Biochemist: The target is a nucleotidyltransferase domain-containing protein from Clostridiaceae: MFQKPELEQIIRQIIEKYNPQDIYVFGSYAKGVVHRYSDIDLCLIVDVQNKRAFKRRLHLEIDYDVDLDIVVYTPEQWQKYNDDPARFANIIDREGESLIGRFH

The starting minibinder is: NLLELIIQLEIVIYKWQIFDEIYPDEDEDEEEEFEAKKRAKLKAENGEEFEFGSPEFINFMEPIFPKQIMILKKKIREALKKLQ

Folding the sequences together gives this model.
Amino acid sequence: MFQKPELEQIIRQIIEKYNPQDIYVFGSYAKGVVHRYSDIDLCLIVDVQNKRAFKRRLHLEIDYDVDLDIVVYTPEQWQKYNDDPARFANIIDREGESLIGRFH
Amino acid sequence: NLLELIIQLEIVIYKWQIFDEIYPDEDEDEEEEFEAKKRAKLKAENGEEFEFGSPEFINFMEPIFPKQIMILKKKIREALKKLQ
């Protein structure tokens, strides 16, 4: 059984606090291969100048009780990379699921 | 006690900030860093130890900071409930 309620709670907090352009879930959750202690892997498309400071801020400000991995692209980087099949952003776009429309 | 937990949380946040300054990452696509952290986590779960300062050590340590923050925040929430 997936822990969809915890994912939803995390996504709602991220939207409220940061208003990202989009959020993707990817990795094991996107593939449906989830066991009890699986990480949640999220890709945020958000206009920030310092990705690493943003990640530190996010982990402080968001309440979660599972291992949470955050990948960040600015909208400019996403546009640059998501069409290139050799780039991670392309893999996330193809294999992940955009969630921004589900939690509004 | 609650004060000690808050101090510990501030220390972890500061250590993470310093860690990021010591080991800067310039990979805009983040793929190499993301995959290397996953590999290091798996190796550590299988009992492998890493040399201080090595790439494997760095990739193993960086994910520990958000996990420590999560645990401390949970303990702080629990301590705050007891004050109600």

How does it sit?

Structural biologist: All structures and binding effects here are computed, not measured. The binder's first helix lays I13, W16 and D20 along a target helix bearing R52, R56, H59 and L60. Its second brings F34 to the target's F26, V71 and F88, and its third sets M70, K73 and R77 against the target's 59–66 stretch. Throughout, mutated residues are the binder's, and the residues they touch are the target's.

Biochemist: What about F34->Y/N59->A? F34 rests on F26, D41, V71 and F88, while N59 has no lasting contact.

Structural biologist: It is predicted to bind better and becomes the best design so far. Y34 keeps only F88 and A59 stays unengaged, while the binder's E28 and E31 gain hydrogen bonds to the target backbone. The contacts don't show which mutation helps.

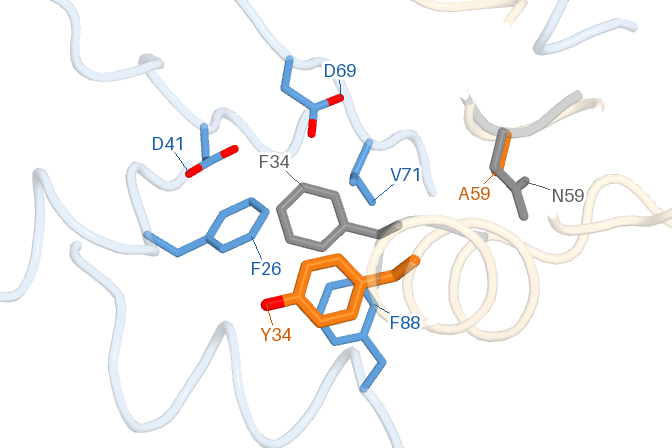
F34->Y/N59->A with target F26, D41, V71 and F88; close-ups show old side chains gray, new ones orange and target residues blue. These views use one predicted model apiece and draw its polar contacts as dashes; only those that persist from model to model count as bonds in the text.

Biochemist: Building on that, E30->Q/M70->S? E30 pairs with K55 and lies along V71 to Y73; M70 covers Y64 to D67.

Structural biologist: It ranks about the same, so neither is kept. Q30 retains a hydrogen bond to the V72 backbone, and S70 forms one to that of Y64. Neither E30's charge nor M70's bulk seems essential.

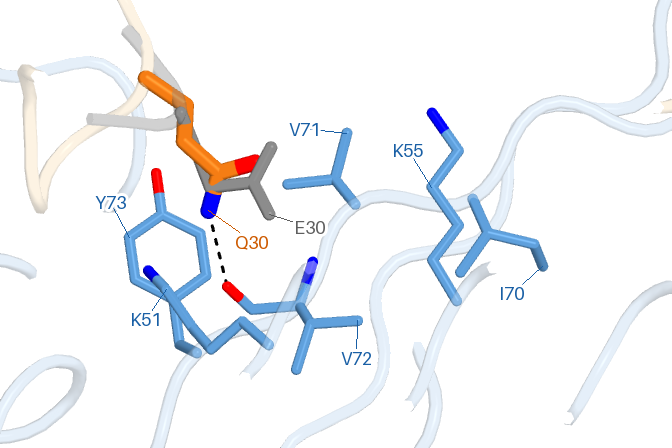
E30->Q with target K55, V71, V72 and Y73.

Biochemist: And W16->H/Y23->Q/K73->Y? W16 lies against R56 and H59, Y23 grazes R52, and K73 bonds to D63 and the backbone of H59, L60 and I62.

Structural biologist: Predicted affinity decreases sharply, and the binder shifts. Q23 reaches R52 and R56, but H16 only brushes R56 and Y73 finds no partner. Losing the broad indole ring, the lysine's hydrogen bonds, or both probably loosens the grip.

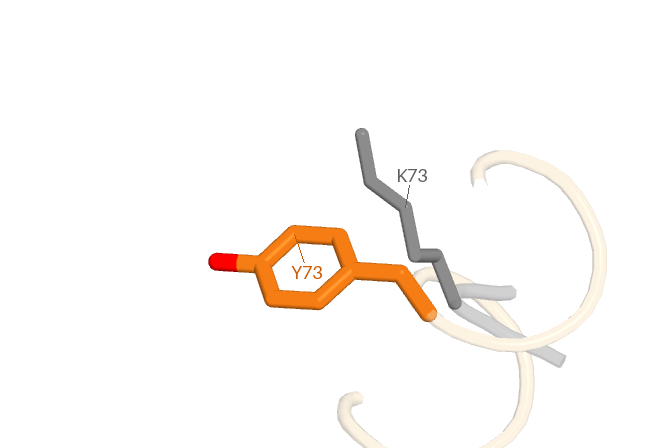
K73->Y, with the old binder overlaid on the new pose and no target residue close enough to draw.

Biochemist: How about D20->V/E28->P/K37->R? D20 forms salt bridges with R52 and R56, E28 hydrogen-bonds to the K51 and R52 backbone, and K37 pairs with D69.

Structural biologist: That ranks lower than the best design so far. R37 still pairs with D69, but V20 cannot balance the arginines, and P28 leans on K51 and R52 without hydrogen bonds. Either loss could be responsible.

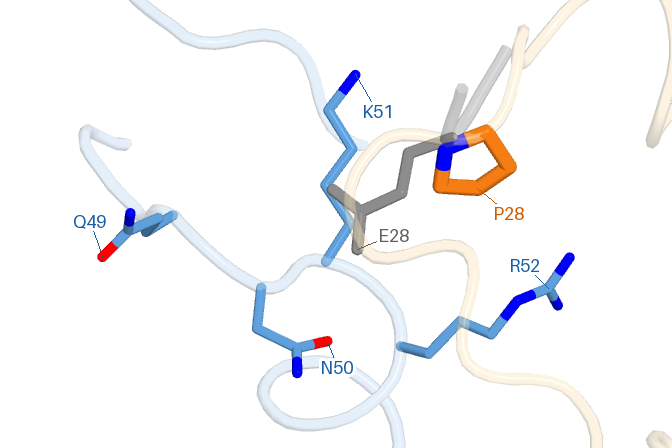
E28->P with target N50, K51 and R52.

Biochemist: What if D20->S/E30->Q neutralizes the acids facing R52, R56 and K55?

Structural biologist: The design is predicted to bind worse. S20 hydrogen-bonds to both arginines, and Q30 to the V72 backbone. Since E30->Q was tolerated earlier, the missing charge at 20 is the likelier cause.

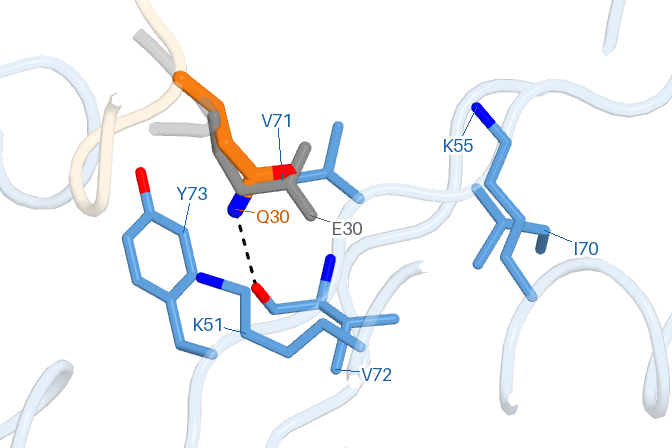
E30->Q with target K51, K55 and V72.

Biochemist: Then W16->S/M70->I, changing the residues against R56 and H59 and against Y64 to D67?

Structural biologist: It ranks far lower, with a shifted pose. S16 scarcely reaches R56, and I70 skims H59 and L60. Position 70 accepted serine, which points toward the lost tryptophan, though a branched isoleucine may bring its own problems.

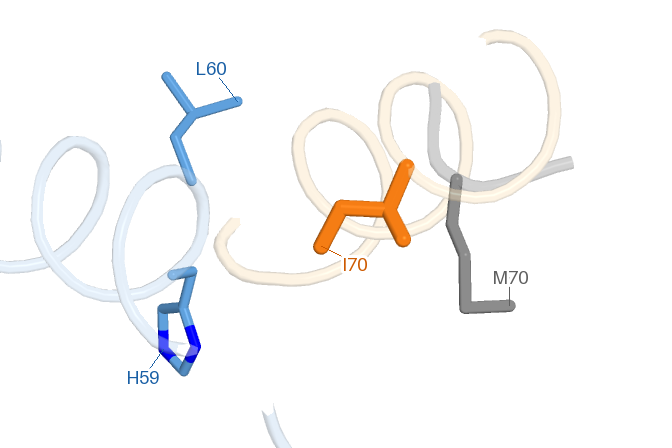
M70->I with target H59 and L60, the old binder overlaid on the new pose.

Biochemist: What of E33->D/P66->K/K74->Y? E33 pairs with K55, P66 sits on H59, and K74 is just within reach of D65.

Structural biologist: Predicted affinity is essentially unchanged. D33 and Y74 lose contact, while K66 stays on H59 and bonds to D69 and the L68 backbone. Gains and losses may cancel.

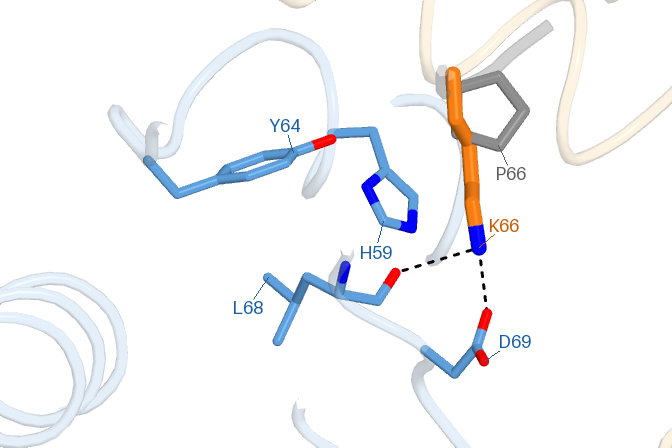
P66->K with target H59, L68 and D69.

Biochemist: And E28->A/K37->N, where E28 holds the backbone around K51 and K37 pairs with D69?

Structural biologist: Here predicted affinity decreases. Neither replacement engages the target, and the binder's E30 also lets go of K55. The shorter, neutral side chains plausibly leave this region less well secured.

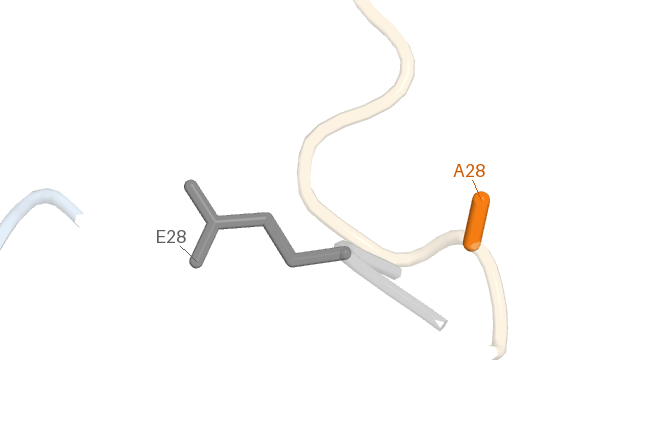
E28->A, with the old binder overlaid on the new pose and no target residue close enough to draw.

Biochemist: What does Y34->F/P66->T do? The old residues rest on F88 and H59, respectively.

Structural biologist: The ranking hardly moves. F34 touches F26, D41 and F88, and T66 stays on H59. Either ring seems to suit this patch, so the first improvement cannot safely be credited to tyrosine's hydroxyl.

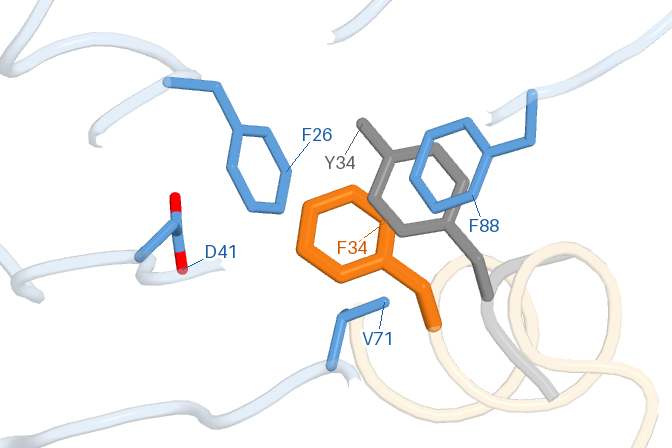
Y34->F with target F26, D41 and F88.

Biochemist: Consider E62->D/K73->S. E62 grazes R52; K73 bonds to D63 and the backbone nearby.

Structural biologist: It is predicted to bind far worse. D62 gains a salt bridge with R52, but S73 reaches nothing. Lysine's amine probably caps the exposed carbonyls at the end of the target helix, which neither serine nor the earlier tyrosine manages.

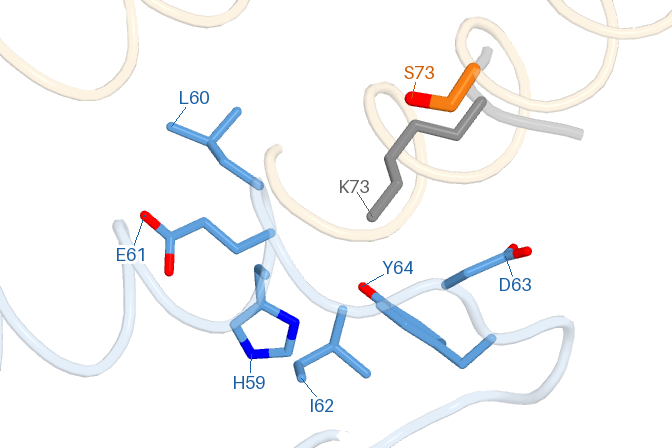
K73->S with target H59, L60, I62 and D63.

Biochemist: How does F19->L/E30->D/Y34->L fare? F19 brushes R52, E30 spans K55 and V71 to Y73, and Y34 meets F88.

Structural biologist: It ranks lower. The shorter D30 holds only Y73, and both leucines are out of contact. Losing the aromatic packing on F88 may matter, but the mutations aren't separated.

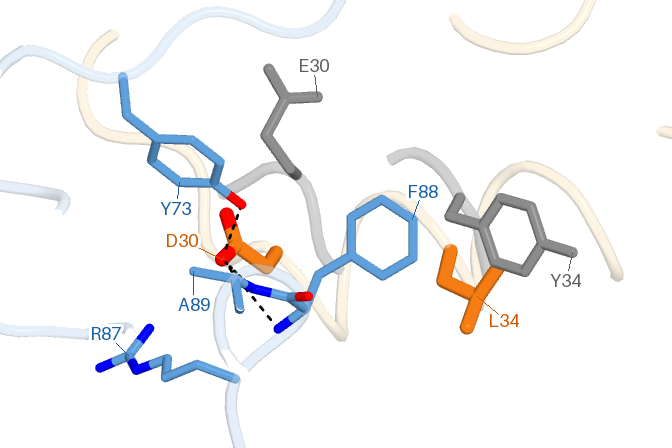
E30->D/Y34->L with target Y73 and F88, the old binder overlaid on the new pose.

Biochemist: What about W16->A/Q17->W/M70->L? W16 and Q17 both touch R56, W16 also meets H59, and M70 covers Y64 to D67.

Structural biologist: Predicted affinity decreases steeply as the pose shifts. A16 and W17 make no lasting contact, and L70 only skims H59 and L60. A tryptophan next door apparently cannot stand in for W16.

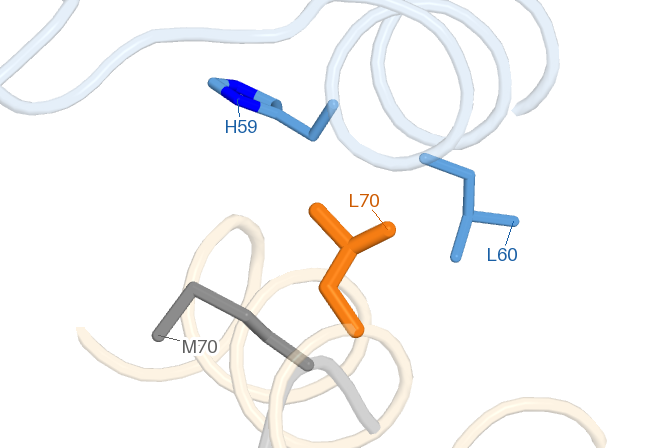
M70->L with target H59 and L60, the old binder overlaid on the new pose.

Biochemist: And E28->A/E30->R/E33->Q? E28 lies against N50 and K51, while E30 and E33 both pair with K55.

Structural biologist: It ranks level with the best design so far. A28 and Q33 disengage, and R30 lands near the like-charged R87. The binder's E62 picks up K55, perhaps compensating. These acids look dispensable, which casts suspicion on K37->N in the earlier E28->A design.

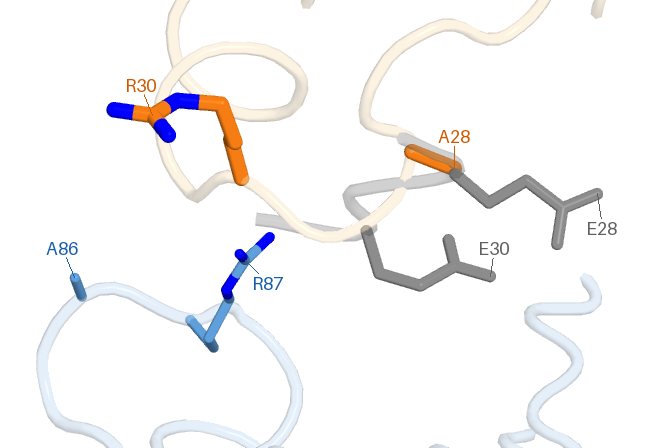
E30->R/E28->A with target A86 and R87, the old binder overlaid on the new pose.

Biochemist: What happens with F19->L/Y34->W, replacing the light touch on R52 and the ring on F88?

Structural biologist: That design is predicted to bind worse. W34 touches F26, V71 and F88, so the contacts offer no clear explanation. L19 is again out of contact, and F19->L, shared with another lower-ranking design, could be the cause.

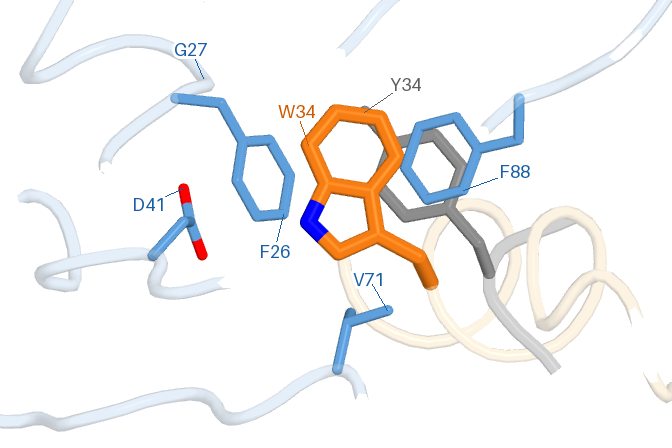
Y34->W with target F26, V71 and F88.

Biochemist: How about Q17->E/D20->E/D27->Y? Q17 lies against R56, D20 bridges R52 and R56, and D27 has no partner.

Structural biologist: Predicted affinity increases, making this the best design so far. E20 keeps both salt bridges and adds a hydrogen bond from its backbone to R52. E17 stays on R56, Y27 makes no contact, and the binder's Y34 now hydrogen-bonds to D41. Extra negative charge and reach plausibly suit the arginines, though no mutation is isolated.

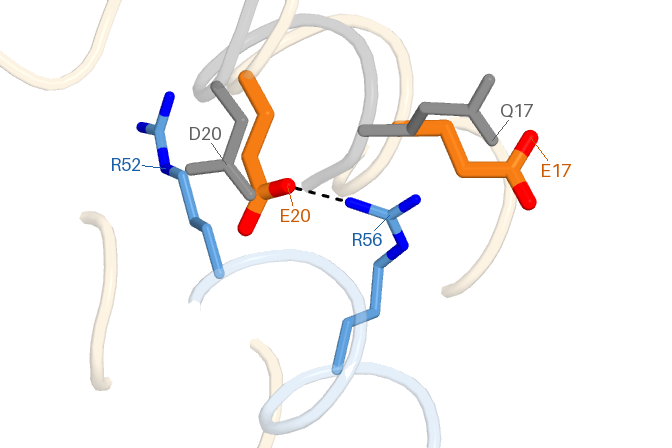
D20->E/Q17->E with target R52 and R56.

Biochemist: From that new base, P66->I/M70->R? P66 sits on H59, and M70 on Y64, D65 and V66.

Structural biologist: It ranks lower. Both positions keep their packing, and R70 adds bonds to D67 and the V66 backbone. However, the binder's E30 and E62 lose salt bridges with K55 and R52, which may outweigh the gain.

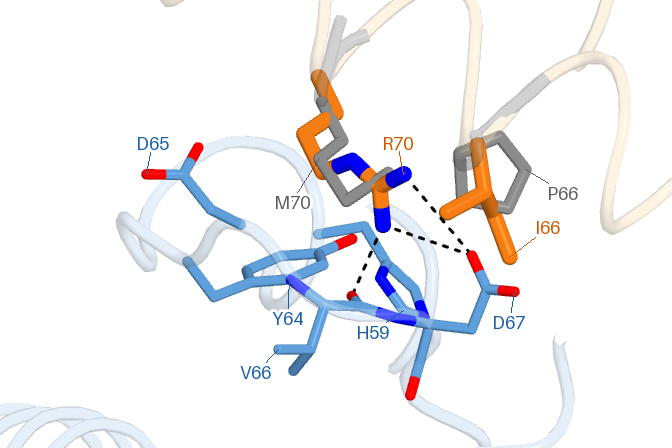
M70->R/P66->I with target H59, Y64, V66 and D67.

Biochemist: And F57->W/K81->A, where neither residue engages the target?

Structural biologist: Predicted affinity holds steady. The replacements also stay clear of the target, consistent with an undisturbed interface.

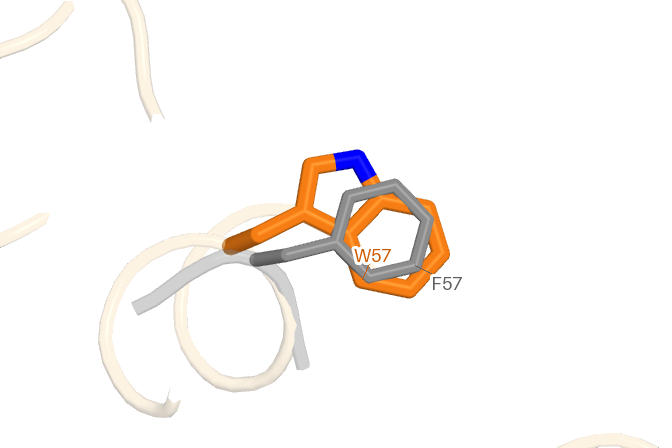
F57->W, with no target residue close enough to draw.

Biochemist: What about I18->N/E26->A? Neither has a lasting target contact.

Structural biologist: The pair is predicted to bind worse. Neither new residue touches the target, but the binder's E20 backbone and D25 lose contact with R52. A polar asparagine replacing isoleucine might unsettle the binder's own packing.

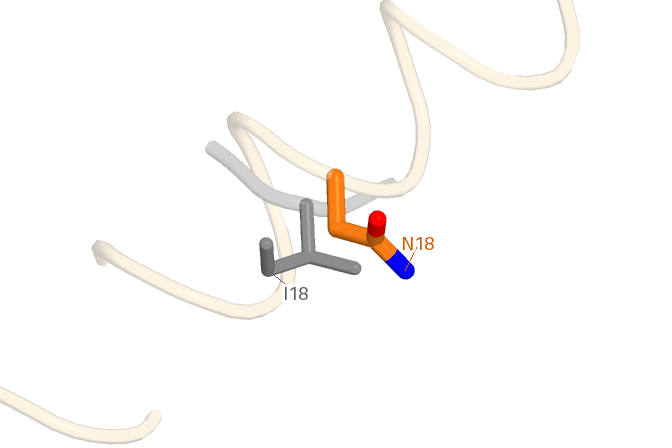
I18->N, with no target residue close enough to draw.

Biochemist: And E20->Y/E62->R? Both glutamates form salt bridges with R52, and E20 also with R56.

Structural biologist: It ranks far lower. Y20 merely rests on R52, and R62 makes no contact. Stripping these counter-charges from the arginines, while adding a positive charge, is the likely reason.

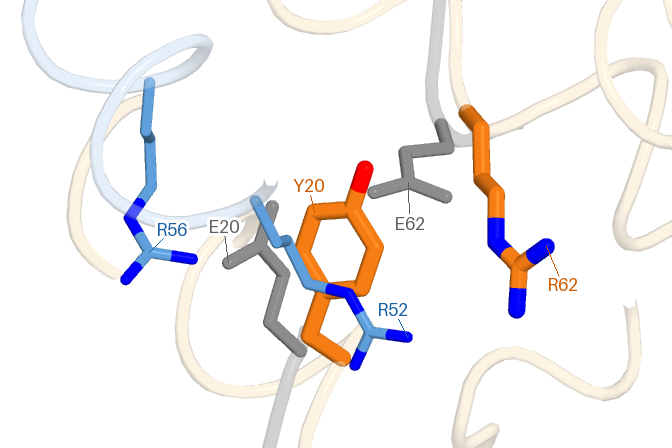
E20->Y/E62->R with target R52 and R56.

Biochemist: Which design comes out best overall?

Structural biologist: The one carrying F34->Y/N59->A and Q17->E/D20->E/D27->Y. It ranks higher than the start and has a confidently predicted interface: NLLELIIQLEIVIYKWEIFEEIYPDEYEDEEEEYEAKKRAKLKAENGEEFEFGSPEFIAFMEPIFPKQIMILKKKIREALKKLQ

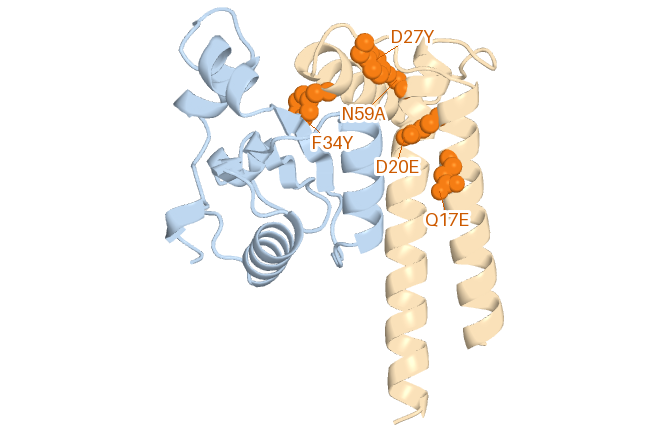
The final complex, with the target pale blue, the binder pale orange and side chains differing from the start as orange spheres.

Biochemist: So what does this target want from a binder?

Structural biologist: The predictions favor acids facing the target's R52 and R56, above all at binder position 20, supported by E17 and E62. They favor tryptophan at 16 against the target's R56 and H59, and lysine at 73 to meet D63 and the carbonyls ending that helix. At 34, tyrosine or phenylalanine suits the target's F26 and F88. Binder positions 28, 30, 33, 66 and 70 tolerate some substitutions, though extra contacts there don't guarantee a higher rank.

Since the mutations came in groups, these assignments are inferences. Still, the predictions argue against shrinking the binder's W16, replacing K73 or neutralizing position 20, and suggest caution with I18 and F19, even though they hardly meet the target.